User: The target is a DinB superfamily protein from Gammaproteobacteria.

Target sequence: MTVIEQNLHQLDLIRLILRQVQPEHYRQVKDWPGEPSVGKHIRHVLDHYQQLWLASDSQQLDYRLRLRDEGTQSDPQKALHWIERLQTWLQCLEADELDTQLSYQFAEGTTFTSLQRELDFVASHAVHHLALIHAMLEPWGYPWPEEAGVHSSTREYHKRCAP

Starting minibinder: SIEEQAQFYLRVFARYFGGPDPPTPEELIEEFGVDNEEELLAAFNRLFFDDDLTREEYFEMFAKLLKAMQ

Here is the predicted structure of the unmutated complex.
């Protein structure tokens, strides 16, 4: 599976969840530090994709500049529409664009990365947040895609050990 | 409560890493190099909810989780 296919797959899993989730459950905040909600996790994932899309054009990447769009955090339909635009971008990427060098900003300097390396990172990042979303939605009994929120080595292990 | 949040994270890690036996809080405290469960929970809250966490810090914290799961 290519890195583009990995990201399209993770976004498809998020879309399946967003189509089923009730808006009140999407917005419901736990009274914990950070005040987490399903919507906040979704917004966090999508903001990373937004920064990477912008960086694919500018060749400068800084995830700290995320806009933290409250619309995607509060409205699953807005998140769905944004995901469709992100998937269109990913589907239009050519294989040779994956080698695009990006200037990556970090605390005390700049280094270089590639669009391919960053697409691998944001796919893994999405898997982590899907695991959190799964645990947050569990009390309401939503159907859950079996592969969502599971580490890739865990999926390989389950395939080998499944009856 | 602190206990409620800790159990939430333990469930998440068990699902993500695919084991029936998540690490104990004591094992995680040791692996993360913190002094108690409250500091461990603060580390988890940074990992999942701190918008300013660097990519490098993110991978480092997940490497500790993976090591504790083994």

All structures and binding effects here are computed predictions, not experimental findings.

The first step mutates the binder from F to N at position 17 and D to Q at position 51. What happens?

Expert: Predicted affinity falls. In the starting binder, loop residue D51 forms salt bridges with target R43, R66 and R68 and a hydrogen bond to target H44, while F17 only grazes target T154. Neutral glutamine cannot keep salt bridges, but the variant has no reliable pose, and neither mutation can be singled out. The start remains the template, the best design so far.

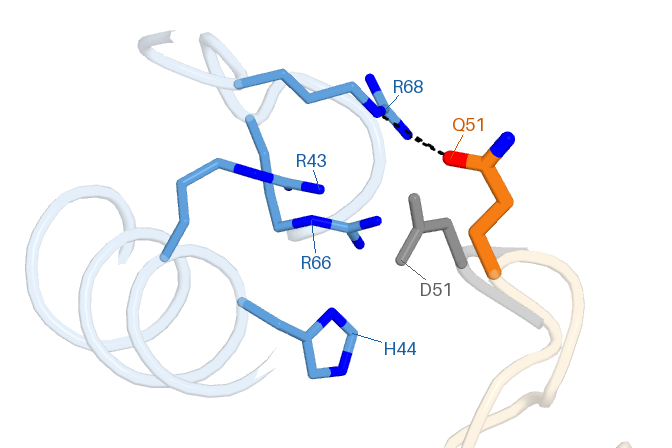
D to Q at binder position 51, with the old side chain gray, the new one orange, and target R43, H44, R66 and R68 blue. In every panel, a dashed line is a polar contact in that particular model; the discussion ignores those that don't recur across predictions.

User: What about Q to L at position 5, R to M at position 15 and E to T at position 56?

Expert: The calculation disfavors this set, so the template stays. Binder Q5 rests on target W32, R15 lies against target H134, and E56 just reaches target Y104. The variant cannot be placed with confidence, so its contacts are unknown.

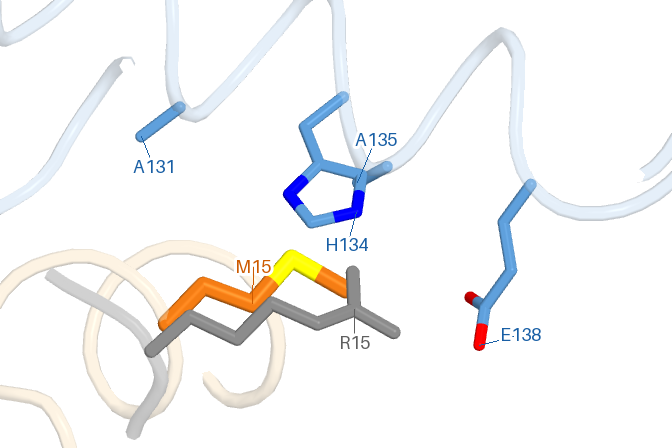
R to M at position 15, near target A131, H134, A135 and E138.

User: And Q to A at position 5 with V to A at position 12?

Expert: Predicted binding is improved, and both mutations enter the template. In the binder's first helix, A5 still meets target W32, while A12 only brushes target A131 and L132, where valine was packed. The pose shifts: binder F48 gains contacts with target H44 and H129, and F49 with target K40, although R11 loses its salt bridge to target E138. Smaller side chains may let the binder settle differently.

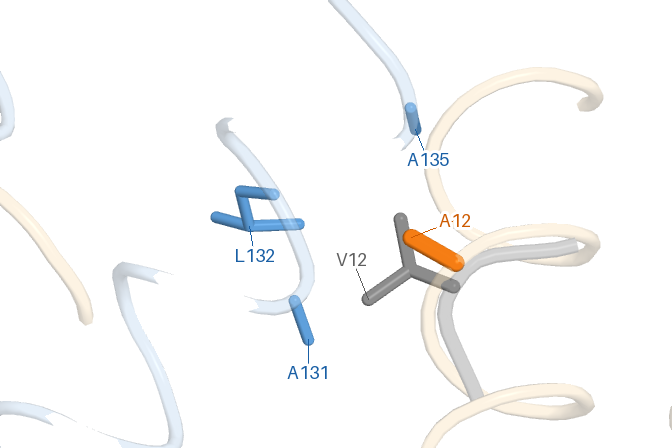
V to A at position 12, facing target A131, L132 and A135.

User: Next come A to G at position 12, F to Y at position 62 and L to K at position 66.

Expert: This variant is predicted to bind more weakly and is set aside. Binder F62 sits against target H128, whereas A12 and L66 hardly touch the target. Glycine might loosen the helix, or tyrosine's hydroxyl might fit poorly, but there is no dependable pose to check.

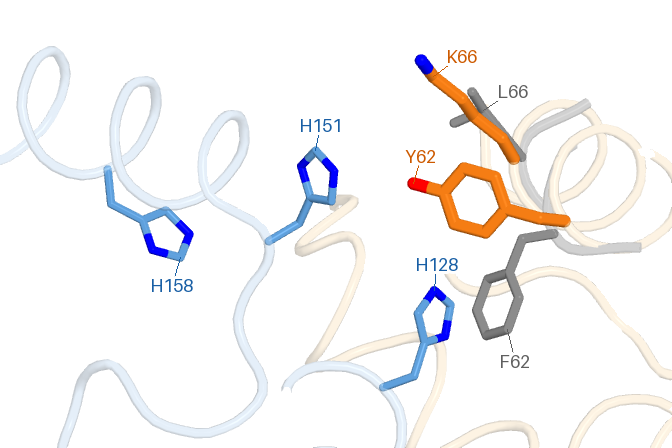
F to Y at position 62 and L to K at position 66, with target H128, H151 and H158.

User: How do Y to F at position 16, N to H at position 45 and F to Y at position 49 fare?

Expert: Predicted affinity falls sharply, and none is kept. Binder Y16 nestles among target V127, H128, A131, V150 and H151 and hydrogen bonds to that H128. Binder F49 lies against target P36, K40 and H41, while N45 is peripheral. One interface ring loses a hydroxyl and another gains one, but without a trustworthy pose the cause stays open.

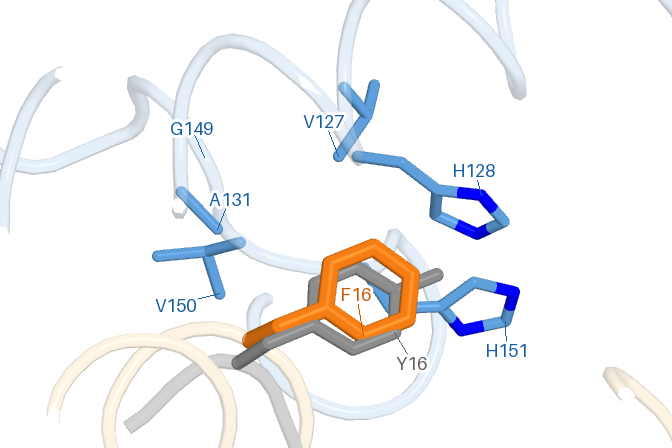
Y to F at position 16, among target V127, H128, A131 and H151.

User: What does R to F at position 15 do alone?

Expert: It is predicted to strengthen binding and joins the template. Arginine packs against and hydrogen bonds to target H134. Phenylalanine gives up the hydrogen bond but keeps the packing and adds target A131, G149 and V150, suggesting that this largely nonpolar patch suits a broad hydrophobic ring. Binder R11 also regains its salt bridge to target E138.

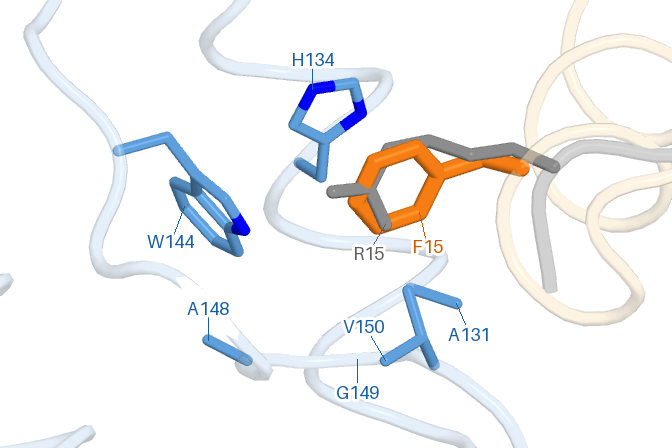
R to F at position 15, beside target A131, H134, G149 and V150.

User: Then F to K at position 15 and R to P at position 55?

Expert: Predicted binding is greatly reduced, so the template holds. The binder gives up both the F15 ring and the salt bridge from R55 to target E118. A charged lysine plausibly suits the nonpolar patch poorly, but no reliable pose emerges, and proline's share cannot be separated.

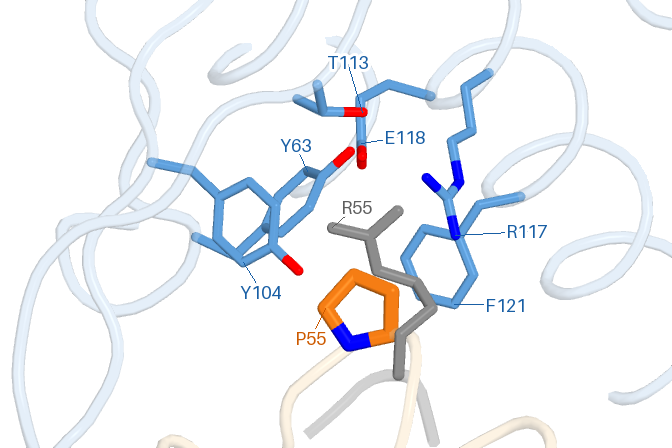
R to P at position 55, near target Y104, R117, E118 and F121.

User: What comes of Y to K at position 16 with F to I at position 49?

Expert: The pair is strongly disfavored by the calculation and is dropped. Both mutations remove well-surrounded rings, Y16 near target H128 and H151, and F49 near target P36 and H41. Lost aromatic packing is a reasonable guess, though the variant's placement is uncertain.

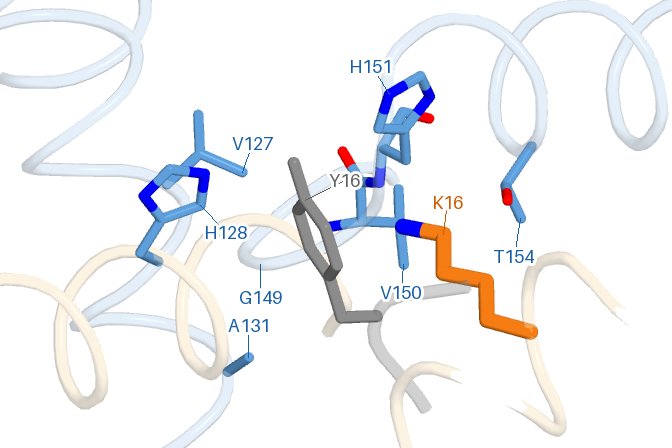
Y to K at position 16, laid onto the earlier design's pose beside target H128, A131, V150 and H151.

User: And just F to L at position 62?

Expert: Predicted affinity falls steeply, and the template keeps F62. From the binder's fourth helix, leucine still touches target H128, as phenylalanine does. Elsewhere, binder F48 loses a backbone hydrogen bond to target H129, F49 loses target H44, and D51 loses target R64. The local contact does not explain so large a drop.

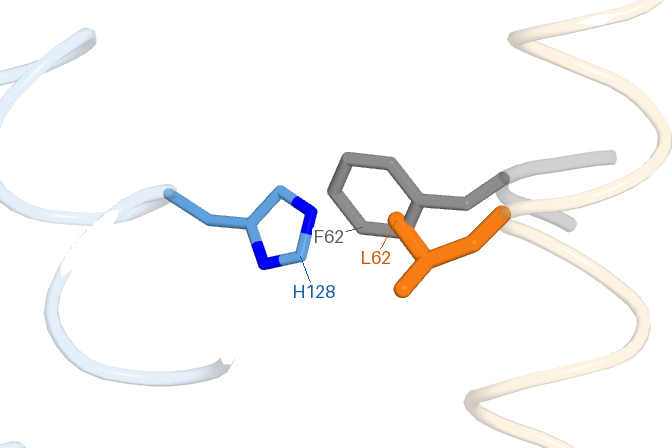
F to L at position 62, next to target H128.

User: How about Y to W at position 16?

Expert: This mutation is predicted to weaken binding and is not adopted. Tryptophan keeps contact with target H128, V150 and H151, but loses target V127 and A131 and the hydrogen bond to H128. Binder F48, F49 and D51 also lose contacts. The larger ring may fit this site less well.

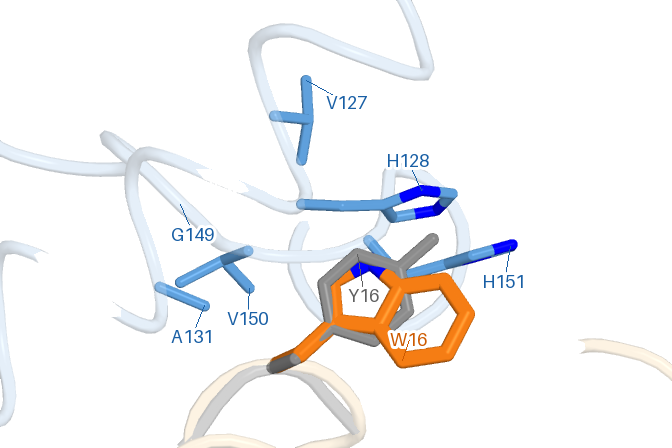
Y to W at position 16, with target V127, H128, A131 and H151.

User: What follows from A to G at position 5?

Expert: Predicted affinity rises, and G5 is carried forward. Glycine barely reaches target W32, on which alanine rests, but binder S1 gains a backbone hydrogen bond to target D31, and I2 meets target P33. Removing the side chain may let the helix tip approach more closely, even though binder E4 comes near the similarly charged target D31.

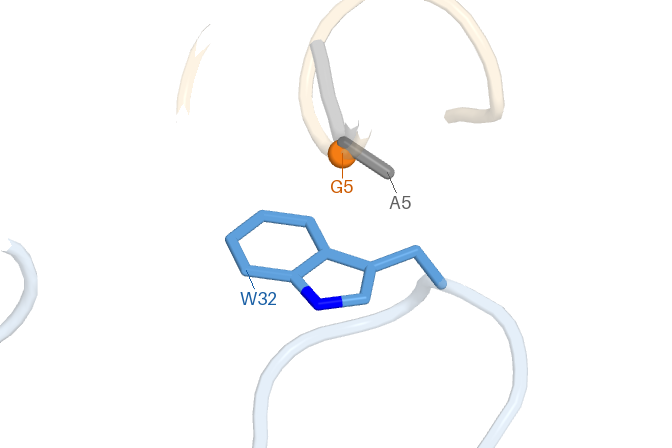
A to G at position 5, beside target W32.

User: Now take Y to H at position 16, D to E at position 21 and R to P at position 55.

Expert: Predicted binding is essentially unchanged, so the template is too. Binder H16 hydrogen bonds to the backbone of target G149 and H151 but lacks tyrosine's packing against target V127 and V150. Binder P55 trades the salt bridge to target E118 for contact with target Y104, and E56 pairs with target R117. Position 21 has no lasting contact either way. Gains and losses may cancel.

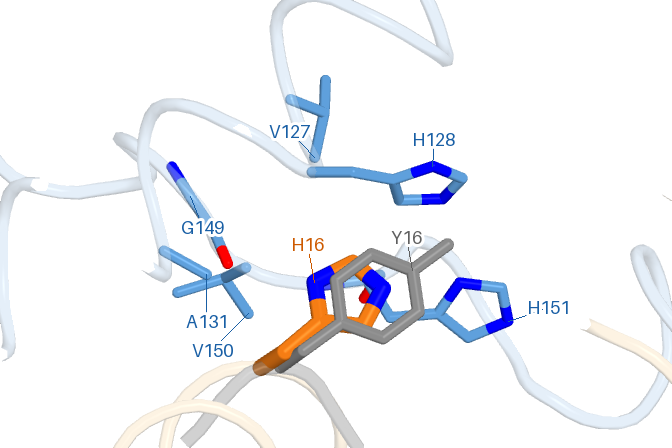
Y to H at position 16, near target H128, A131, G149 and H151.

User: What of D to P at position 51, D to A at position 52 and L to E at position 66?

Expert: The calculation favors this combination, which becomes the template. Binder P51 keeps contact with target R64, A52 now rests there too, and E66 only skims target H151. The salt bridges from D51 to target R66 and R68 vanish, so the contacts do not readily explain the gain. Proline may stiffen the loop, but no mutation is isolated.

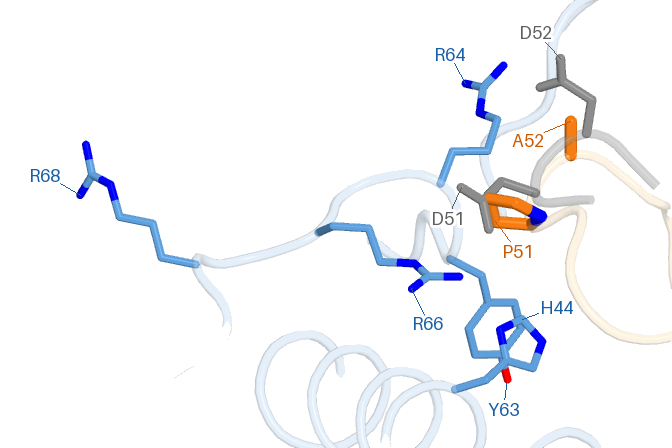
D to P at position 51 and D to A at position 52, with target Y63, R64, R66 and R68.

User: On this template, what do Y to H at position 16 and R to P at position 55 give?

Expert: The design is predicted to bind more tightly, and both are kept. Binder H16 again bonds to the backbone of target G149 and H151, and its own backbone now bonds to target T154. At the start of the fourth helix, where proline is generally tolerated, P55 lies against target Y104 and F121 and removes a positive charge near target R117. Binder T54 gains target Y104 and F106. The difference from the earlier attempt could reflect the newer template or the retained D21.

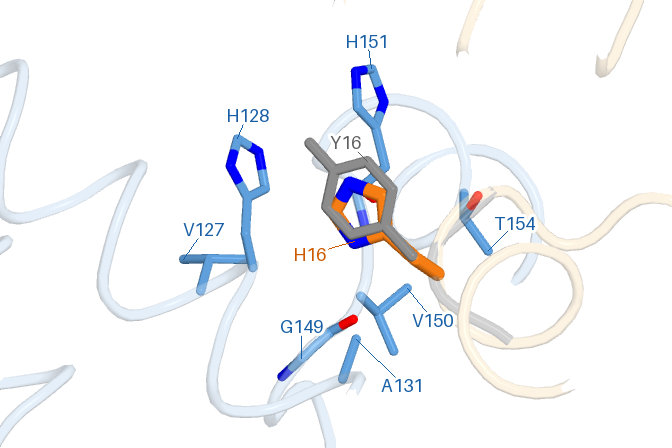
Y to H at position 16, with target H128, G149, H151 and T154.

User: And L to I at position 10, G to A at position 19 and M to Y at position 61?

Expert: Predicted affinity stays about level, and the template stands. None of these binder positions contacts the target consistently, before or after, which probably explains the indifference.

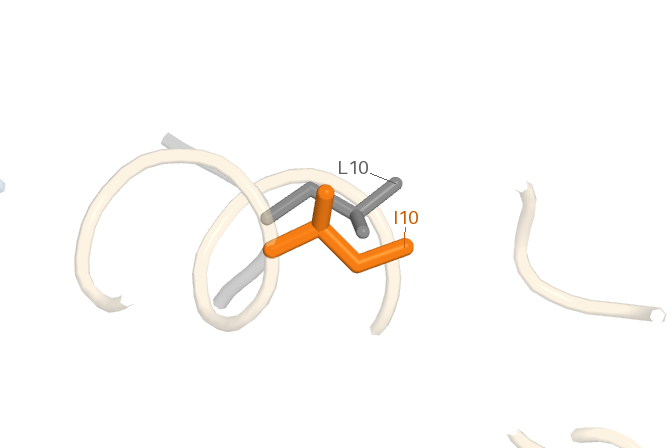
L to I at position 10, with no target residue close enough to draw.

User: Consider F to L at position 15, F to L at position 49 and F to A at position 62.

Expert: Together they are predicted to weaken binding greatly and are discarded. Binder L15 touches target H134 and A135 but no longer target A131, G149 or V150. Binder L49 meets target G34 in place of the patch around target H41, and A62 scarcely reaches target H128. The smaller side chains seem unable to cover what the rings cover, though their separate costs are unknown.

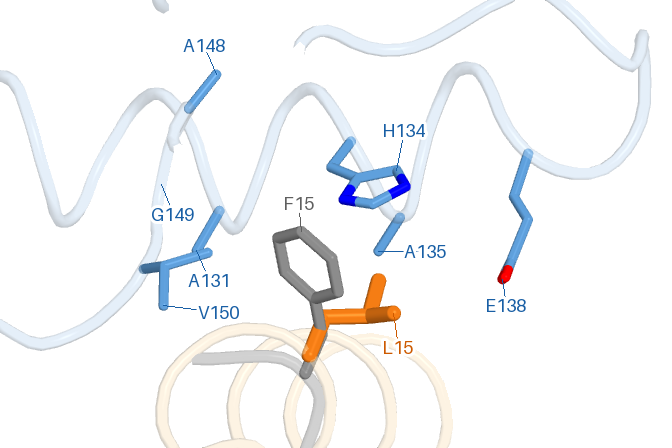
F to L at position 15, near target A131, H134, A135 and V150.

User: What happens with F to W at position 13, F to Q at position 17 and A to Q at position 52?

Expert: Predicted binding is much reduced, leaving the template in place. Binder F17 packs against target H151 and makes a backbone hydrogen bond to target T154, whereas glutamine only grazes both. Binder W13 loses a faint contact with target L132, and Q52 still meets target R64. The loss at position 17 may matter, as may bulkier tryptophan's effect on the binder's fold.

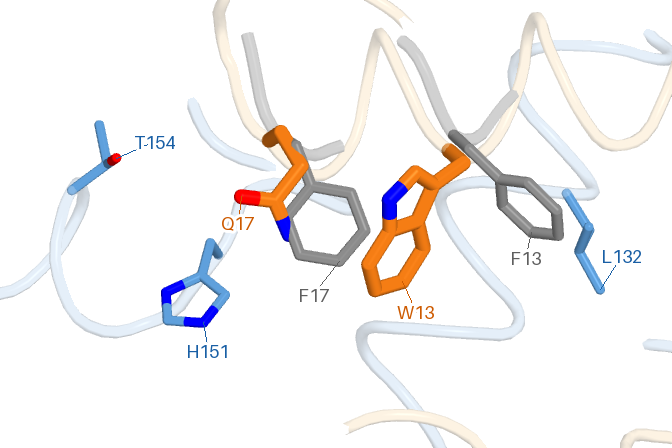
F to Q at position 17 and F to W at position 13, with target L132, H151 and T154.

User: How about S to G at position 1 and F to I at position 62?

Expert: There is little change in predicted affinity, and neither is adopted. Binder G1 keeps the hydrogen bond to target D31, which needs only its backbone, and I62 still packs against target H128. The contacts do not explain why isoleucine is tolerated here when leucine is so costly on an earlier template.

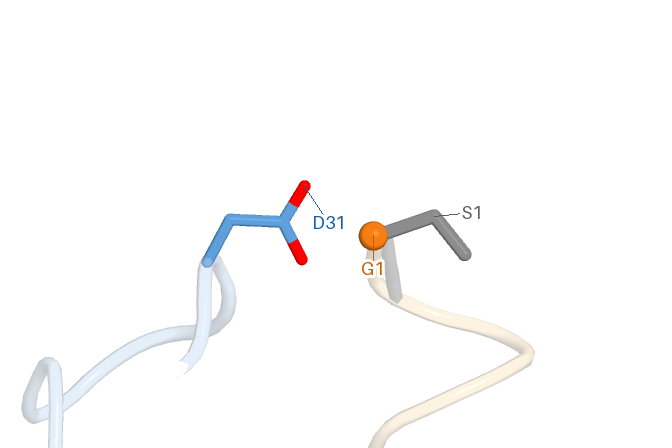
S to G at position 1, beside target D31.

User: And F to P at position 15, N to D at position 45 and P to S at position 55?

Expert: This variant is predicted to bind far more weakly and is rejected. Binder P15 loses the ring's contacts, neighboring H16 loses its hydrogen bonds to target H151, and D45 loosens contact with target G34. Binder S55 adds hydrogen bonds to target Y104, R117 and E118, evidently without compensating. Proline within the first helix may distort it, though its effect is not isolated.

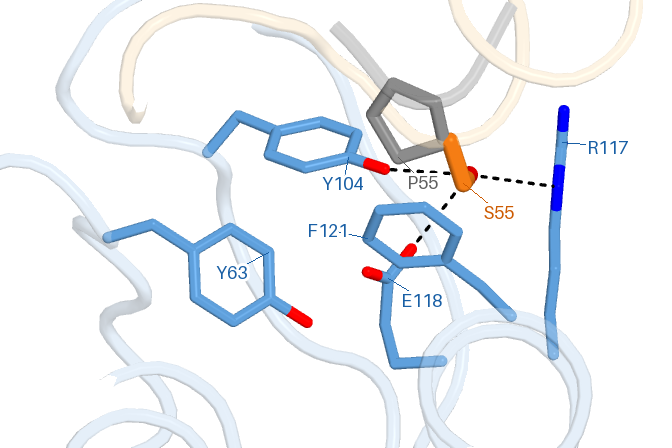
P to S at position 55, near target Y104, R117, E118 and F121.

User: Which design is best overall, and what does this target want from a binder?

Expert: The template from step 14 is best, with predicted binding greatly improved over the start. It carries G5, A12, F15, H16, P51, A52, P55 and E66.

Final sequence: SIEEGAQFYLRAFAFHFGGPDPPTPEELIEEFGVDNEEELLAAFNRLFFDPALTPEEYFEMFAKLEKAMQ

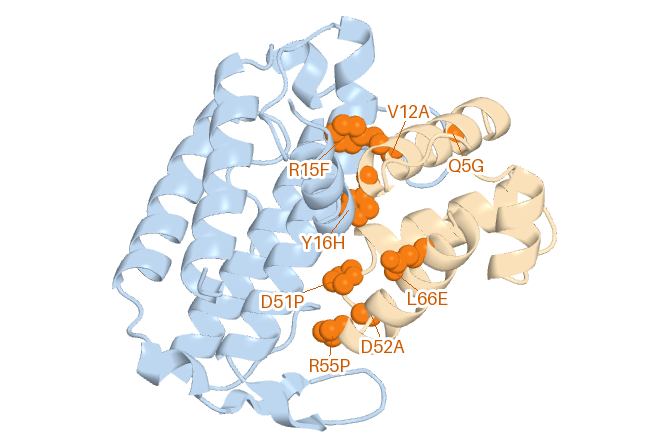
The whole final complex, with the target pale blue, the binder pale orange, and side chains that differ from the start as orange spheres.

The predictions favor an interface built largely on rings. The clearest case is binder F15, against target A131, H134, G149 and V150. Binder F48 and F49 cover the area around target H41, H44 and H129, and F17 meets target H151. Binder F8, Y9, Y58 and F59 add packing around target W32, L132 and F121, although they, like F48, are never varied.

Small residues are favored at binder position 5 and, in combination, at position 12. Also favored as groups are H16, which bonds to the target backbone, with P55 against target Y104 and F121, and the uncharged P51 and A52 beside target R64, with E66. The original salt bridges at positions 51 and 55 appear dispensable.

The predictions argue against tryptophan at position 16 and leucine at position 62, where phenylalanine is the safer choice. Replacing F15, F17 or F49 is also best avoided, though that evidence comes from steps with several mutations at once.